The starting design is a 71-residue minibinder that lays two helices against GldH, a gliding motility lipoprotein from Bacteroidota. Nothing here was tested at the bench, so the structures and all changes in binding are computed predictions.

Target sequence: MKNIFFLLLTSVMFLSTCKKDDSDISNYCFDVPEIGGYIQRDANGSTIGIVGKPIHYPGEYPGAWMMVCPNPLFSYMNSFVVYCSDNTNEKKLWITRAKFKNQLSPTGVTLGMNTAWLSGGKIFEKKFVERDIHIDKSLFTEGYYRVYLEIDGQVYYDNLVISNETIYY

Starting binder sequence: MLSDEEFERERRNLDIIIKGVDELSDKAEERGVSDEDYYRLERELYLEAKRNVENPDFDMDELIERLLKQV

Predicted structure:
């Protein structure tokens, strides 16, 4: 049985410091958000685990909410869903890259980050009214992401992990 | 996909569980718990809390202290 053990062997090796000497990269003016963790969910949206410290925003879950599932999105999965509480307002969705803030728990999937530069800009945008939207994995590479949803002037987000690993829960 | 009622229930329960994980993390750090032991305790907390979070007799602080005594 393949299990969390293999993820532990790869998860502690972050090479996020490769560009610290390059001072003239002002074109990366948007900071990449740092995540402390993420919430593992199956394709139906049920929570199956927590990796690290996925939240501590000001204000817990206001009356509206959103989530992404499945999470992580593994190699054999083709799309994820952004699901929310509202089916009446036009929602504004955007996605940015994210990076680890700290070492994450070995109980879930943690990606080994190489030395790649990350841009904090929006890499995907869409407006929709429906409660959910399906987004094709082929638009993204392996990595950590923050998925934002604005509903009626309030911004919510969830952390998404896209992994080339093949893990079955 | 979960129904609205199921999703709201999952969200409320998750809020309780995440607060417990935060408390476990803080206390484990204070006591110098190794990363390996912490990750094991984190998973155990999640599994037991998920089974019990809707039980009115469930005591998260008791669970956290019981787990920390294992190390």
């Amino acid at each position: 049985m393949k299990n969390i053990f293999f993820l532990l062997l790869t998860s502690v090796m972050f090479l996020s410091t490769c560009k610290k000497d390059d001072s003239d990269i002002s074109n990366y003016c948007f900071d990449v958000p740092e995540i402390g963790g993420y919430i593992q969910r199956d394709a139906n949206g049920s929570t199956i685990g927590i990796v690290g410290k996925p939240i501590h925003y000001p204000g817990e879950y206001p009356g509206a909410w959103m989530m992404v599932c499945p999470n992580p999105l593994f190699s054999y999965m083709n799309s994820f869903v952004v699901y929310c509480s509202d089916n009446t307002n036009e929602k504004k969705l955007w996605i940015t890259r994210a990076k680890f803030k700290n070492q994450l728990s070995p109980t879930g999937v943690t990606l080994g980050m190489n030395t790649a530069w990350l841009s904090g800009g929006k890499i995907f945008e869409k407006k929709f009214v429906e409660r959910d939207i399906h987004i094709d994995k082929s638009l993204f590479t392996e990595g950590y992401y923050r998925v934002y949803l604005e509903i009626d002037g309030q911004v919510y987000y969830d952390n998404l992990v896209i992994s080339n690993e093949t893990i079955y829960y | 996909m979960l129904s609205d009622e199921e999703f709201e229930r999952e969200r409320r329960n998750l809020d309780i569980i995440i607060k417990g994980v935060d408390e476990l993390s803080d206390k484990a750090e204070e006591r110098g718990v190794s990363d390996e032991d912490y990750y094991r305790l984190e998973r155990e907390l999640y599994l037991e809390a998920k089974r019990n979070v809707e039980n009115p007799d469930f005591d998260m602080d008791e669970l956290i202290e019981r787990l920390l005594k294992q190390v």

The binder's opening loop rests by target N44 and G45. Along helix 1, binder F7 lies against target W65, M67 and Y83, and L14 against target I39 and I50, while D4, K19 and D26 form salt bridges. Helix 2 follows the target stretch from T47 to I50, hydrogen bonding to its backbone through binder R43, Y46 and K50, and binder Y39 reaches the target loop at L104 to P106. Each candidate is made from the best design so far, the current lead, and compared with it.

What does Y39->F do in helix 2? The candidate ranks about level with the starting design, which remains the current lead. Removing the hydroxyl ends the hydrogen bond to the backbone of target L104, and the ring no longer settles against that loop. Binder E42 gains contacts with target V51 and G52, so the tyrosine's contribution may be small or easily offset.

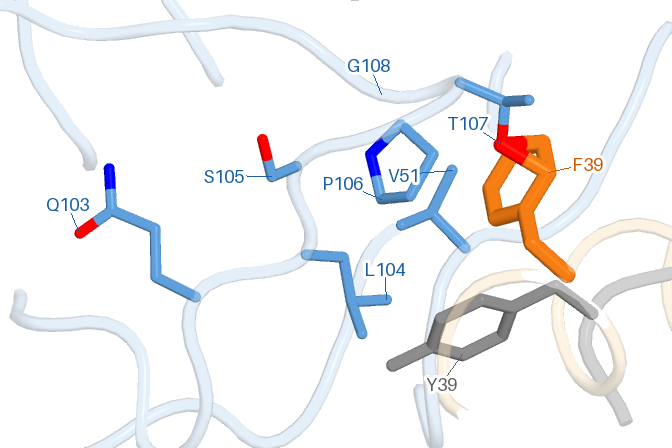
Y39->F near target L104, S105 and P106, with the old side chain in gray, the new one in orange and target residues in blue. These views use one predicted model apiece and draw its polar contacts as dashes; the text goes by what most predictions agree on, which may be fewer bonds.

How do M1->R in the opening loop and D22->L in helix 1 fare together? The pair is predicted to bind worse. Binder M1 lay against target N44, C69 and Y83, whereas D22 only grazed target K53 and I55. A charge may suit the largely nonpolar site of M1 poorly, but the candidate cannot be placed reliably on the target, and neither edit can be singled out.

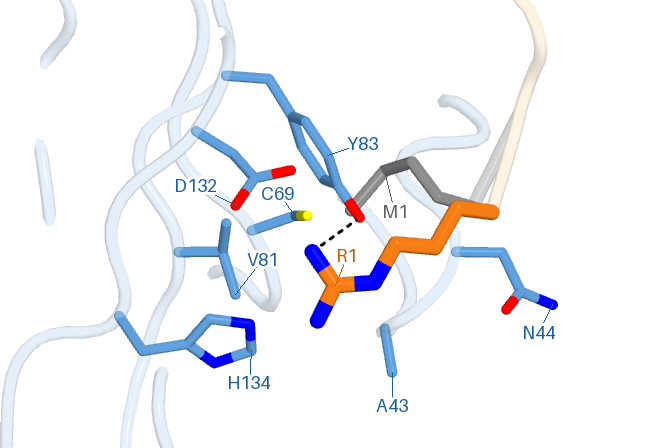
M1->R with target N44, C69, V81 and Y83.

What follows from R43->L in helix 2? Predicted affinity is lower. The arginine donated a hydrogen bond to the backbone of target I48 and leaned on target T107, while leucine keeps no lasting hold on the target. The position seems to need reach and a polar tip, both of which leucine lacks.

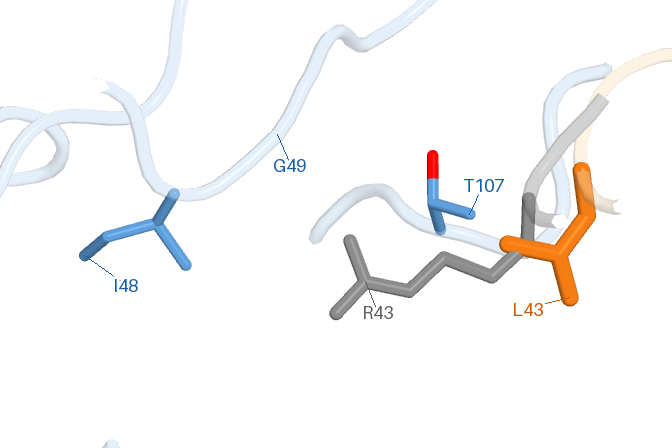
R43->L beside target I48, G49 and T107.

How does the design respond to D22->S in helix 1? This edit is predicted to be tolerated, without displacing the current lead. Aspartate only brushed target K53 and I55, and serine just brushes K53. Despite the nearby lysine, the negative charge apparently contributes little.

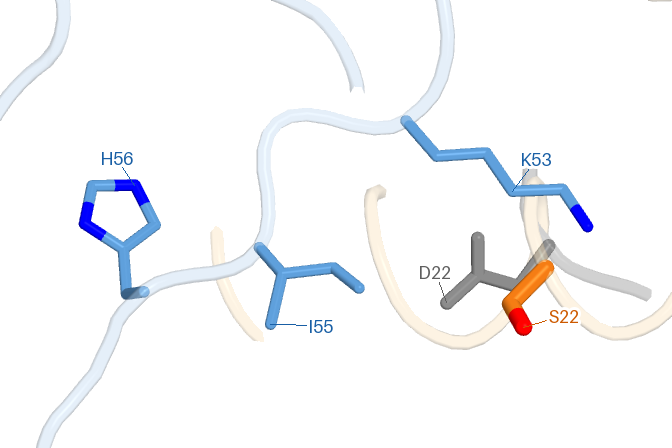
D22->S near target K53, I55 and H56.

What about D4->V, at the start of helix 1? It ranks higher and becomes the current lead. The aspartate formed a salt bridge with target R131, whereas valine nestles against both R131 and target W65. An exposed salt bridge often yields little, because water competes for both charges, and covering part of a tryptophan plausibly yields more. The gain comes even though binder R43 slips away from target T107.

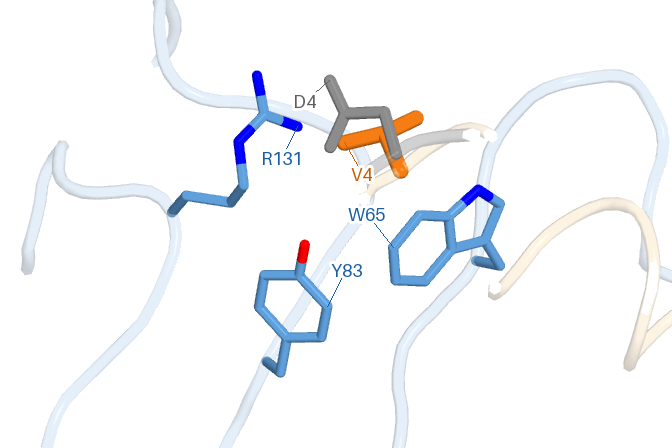
D4->V with target W65, Y83 and R131.

What happens with D26->Y in helix 1 and E42->Y in helix 2? The candidate ranks lower. Binder Y26 gives up the salt bridge to target K53 and finds no replacement. Binder Y42 trades contacts with target V51 and G52 for packing and a hydrogen bond at target I50. Nearby, binder R43 loses its bond to the backbone of target I48, and binder Y46 stops resting on target T47. The new ring may disturb its neighbours, though the lost salt bridge could matter too.

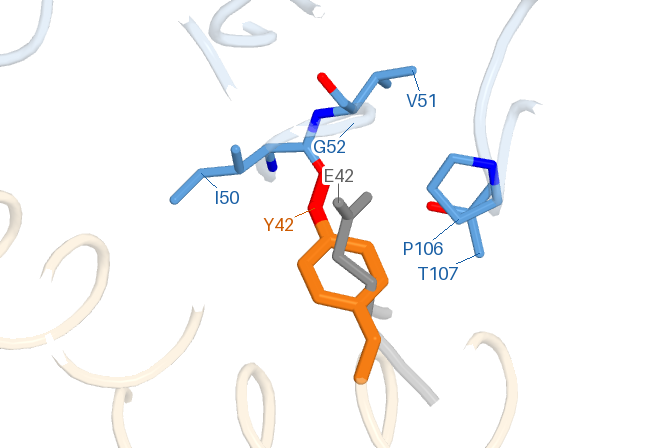
E42->Y beside target I50, V51 and G52.

What is the effect of L14->Y, midway along helix 1? Predicted affinity is far lower. Leucine sat against target I39 and I50, and with tyrosine no dependable bound arrangement emerges. A likely reading is that the space beside these two isoleucines is too tight for a large, rigid ring.

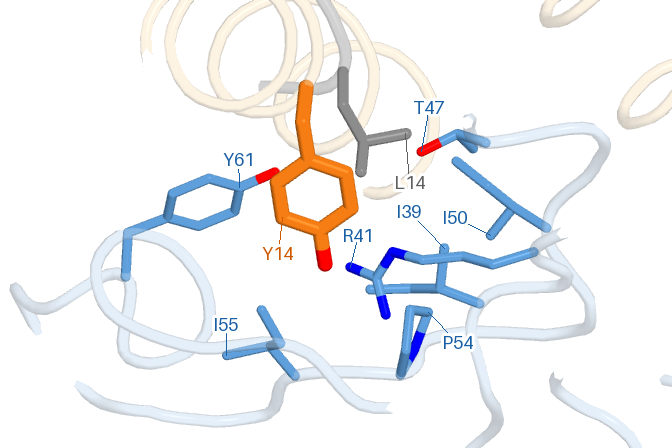
L14->Y among target I39, R41, T47 and I50.

How do E42->Q and Y46->F, both in helix 2, work out? Together they are predicted to be advantageous, and both pass into the current lead. Binder Q42 keeps the hydrogen bond to the backbone of target G52, now without a charge, but leaves target V51. Binder F46 gives up the hydroxyl's bond to target T47 yet still covers T47 through I50. Elsewhere, binder F7 adds packing with target G45 and Y83, and binder Y39 loses it with target L104. Both edits may lower the cost of shedding water on binding, but their shares cannot be separated.

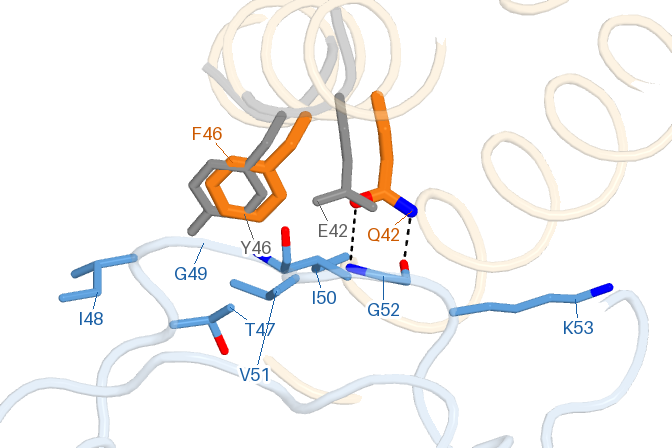
Y46->F and E42->Q along target T47 to K53.

Where do F7->M and D22->H, both in helix 1, leave the design? This candidate is predicted to bind better and takes over as the current lead. Binder M7 meets the same target residues as the phenylalanine did: G45, W65, M67 and Y83. Where aspartate merely skimmed target K53, binder H22 rests against it and hydrogen bonds to the backbone of target P54. That added contact is the more visible explanation, although flexible methionine might also fit its site better.

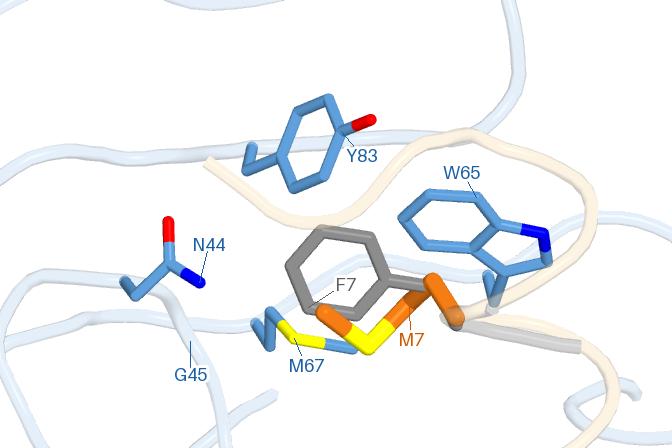
F7->M among target G45, W65, M67 and Y83.

What comes of R11->M with R12->F in helix 1? The ranking is essentially unchanged, and neither edit is kept. Binder R11 lay against target W65, and methionine extends that contact to target Y57, P58 and M67. Binder position 12 stays clear of the target with either side chain. Touching more residues does not by itself guarantee a better design.

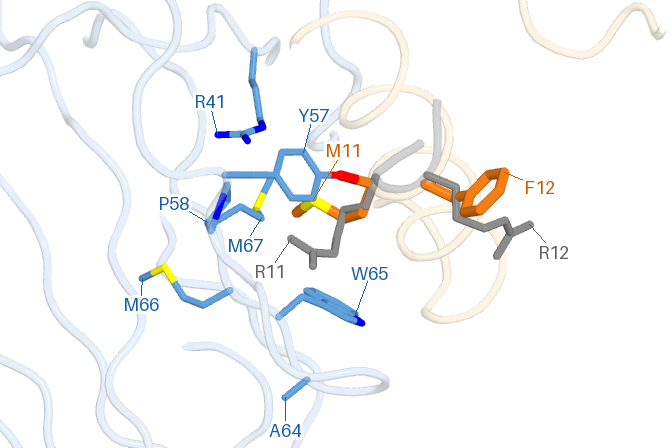
R11->M and R12->F near target Y57, P58, W65 and M67.

How does the binder take D15->G and H22->I in helix 1? The combination is predicted to be damaging. Binder D15 hydrogen bonded to target H56, while glycine makes only a glancing contact with target P58. Binder I22 retains neither of histidine's contacts, with target K53 or P54. Two polar links thus vanish at once, and glycine also tends to loosen a helix, so the cause may be shared.

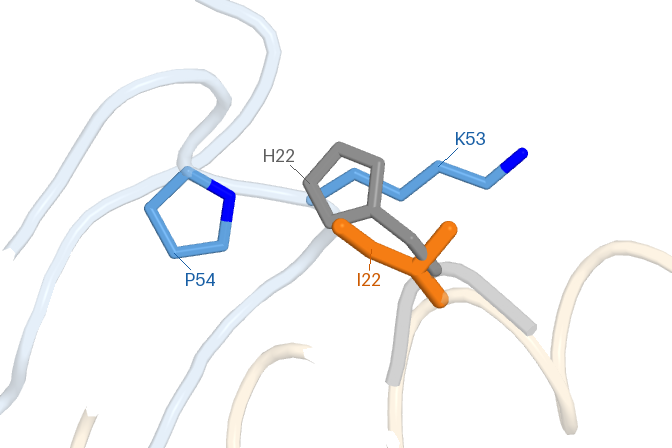
H22->I beside target K53 and P54.

What results from M7->F in helix 1 with K50->L in helix 2? The candidate ranks far lower. Binder F7 touches the same target residues as methionine, but L50 cannot make the lysine's hydrogen bond to the backbone of target T47 and scarcely reaches that residue. Binder R43 also loses its bond to target I48, and binder L2 its bond to target Y83. Since earlier leads carried F7, suspicion falls mainly on the loss of lysine, though that edit is not tested alone.

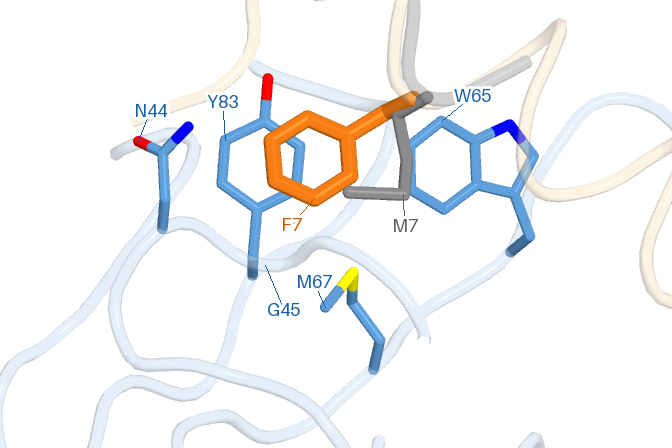
M7->F with target G45, W65, M67 and Y83.

What does Y39->R bring to helix 2? Predicted affinity stays about the same, and the current lead keeps its tyrosine. That ring lay along target Q103 to S105, while arginine shifts to target P106 and T107 and bonds to the backbone of P106. Binder S25 loses its bond to target K53, and binder R43 its contact with target T107. With phenylalanine also tolerated, position 39 looks permissive.

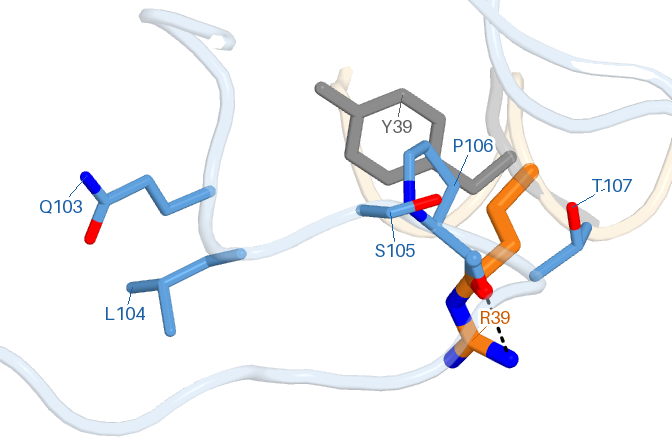
Y39->R along the target loop from Q103 to T107.

How does F46->M in helix 2 compare? It is predicted to bind much worse. Phenylalanine spanned target T47 through I50, but methionine reaches only G49 and I50. Binder L14 also parts from target I50, and binder R43 from the backbone of target I48. Target G49 has no side chain and so offers a flat surface, which probably suits the ring of phenylalanine or tyrosine better than a narrow, flexible chain.

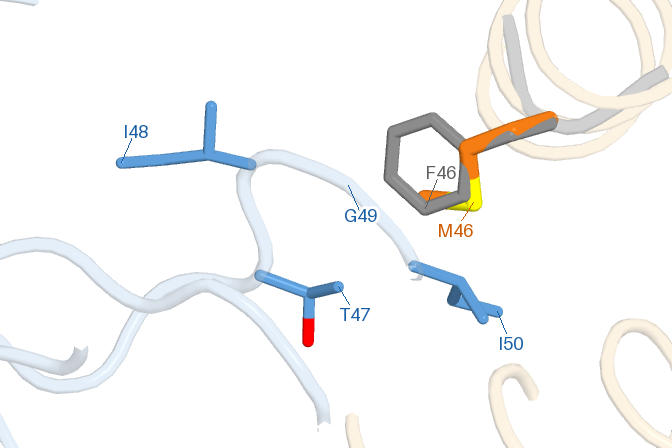
F46->M over target T47, I48, G49 and I50.

What if helix 2 takes Q42->M and R43->I? Predicted affinity drops. Binder M42 lies against target I50 and binder I43 against target P106 and T107, but the hydrogen bonds to the backbone of target G52 and I48 are gone. Binder E8 also loses its bond to target W65. As with leucine at position 43, nonpolar side chains appear to be poor substitutes here, although this pair does not isolate either edit.

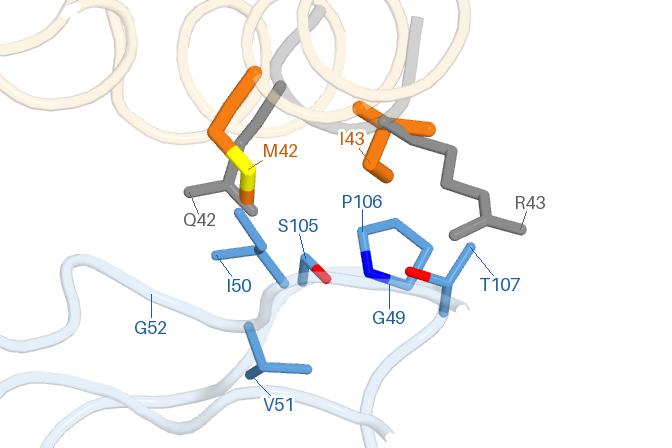
R43->I and Q42->M near target I50, G52, P106 and T107.

What changes with L14->T in helix 1? The edit is predicted to be tolerated, with no clear gain, so leucine stays. Threonine keeps contact with target I39, leaves target I50 and hydrogen bonds to target T47, while binder E10 loses its own bond to T47. Set beside the tyrosine result, this suggests that size limits position 14 more than polarity does.

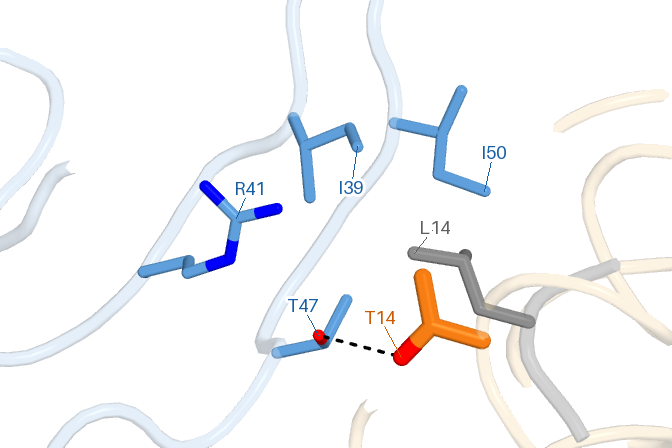
L14->T among target I39, T47 and I50.

How do R12->K and H22->D in helix 1 perform? They rank lower than the current lead. Binder position 12 again makes no sustained contact. Binder D22 touches target P54 but lacks histidine's hydrogen bond to its backbone and the packing against target K53, and binder E10 loses its bond to target T47. Because the edit at 12 is conservative and off the interface, losing histidine is the likelier cause.

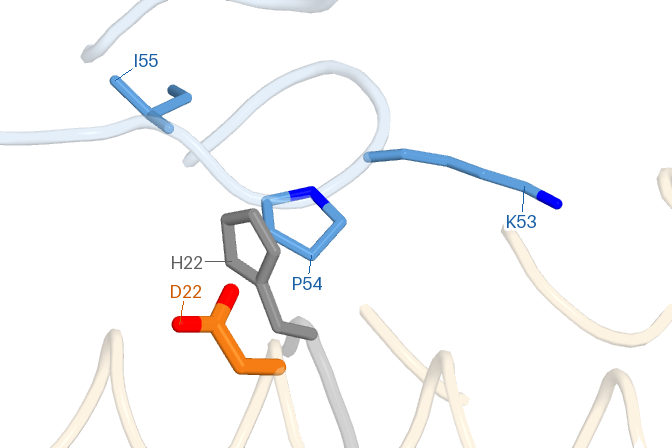
H22->D near target K53, P54 and I55.

What do R43->I and F46->M do together in helix 2? The candidate is predicted to bind far worse. Binder I43 still touches target T107 but cannot bond to the backbone of target I48, and binder M46 again covers only target G49 and I50. F46->M alone already causes a large drop, so the isoleucine's share is unclear, but it provides no rescue.

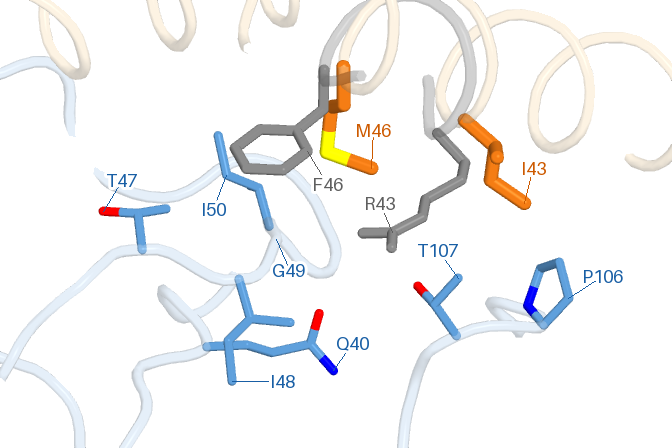
F46->M and R43->I with target T47 to I50 and T107.

The best design overall carries D4->V, F7->M, D22->H, E42->Q and Y46->F. It ranks far higher than the starting design, and its interface is predicted with confidence.

Final binder sequence: MLSVEEMERERRNLDIIIKGVHELSDKAEERGVSDEDYYRLQRELFLEAKRNVENPDFDMDELIERLLKQV

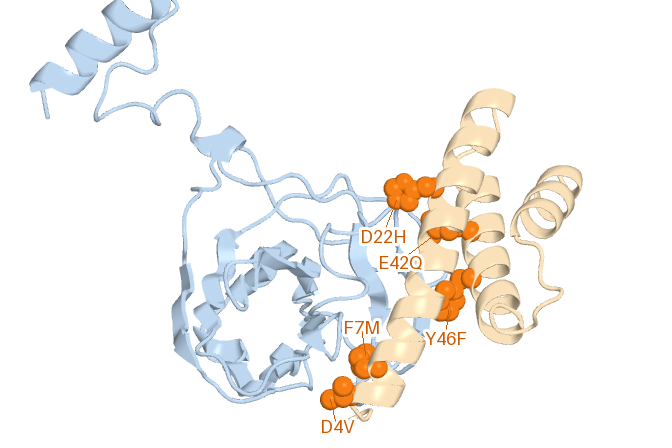
The whole final complex, with the target in pale blue, the binder in pale orange and the side chains that differ from the start as orange spheres.

Against this target, the predictions favor a firm hold on the stretch from T47 to I50. That means an aromatic ring at binder position 46, flanked by long hydrogen bond donors that reach the target backbone: arginine at 43 and, on less direct evidence, lysine at 50. Around target W65 they favor nonpolar packing, with valine at binder position 4 and methionine or phenylalanine at 7. Binder position 14 needs a modest side chain, such as leucine or threonine, beside target I39. Histidine at binder position 22 and glutamine at 42 bond to the backbone of target P54 and G52, though their support comes from paired edits. Binder position 39 allows more freedom.

The predictions argue against a bulky ring at binder position 14, a flexible chain in place of the ring at 46, and nonpolar replacements for the side chains that bond to the target's exposed backbone.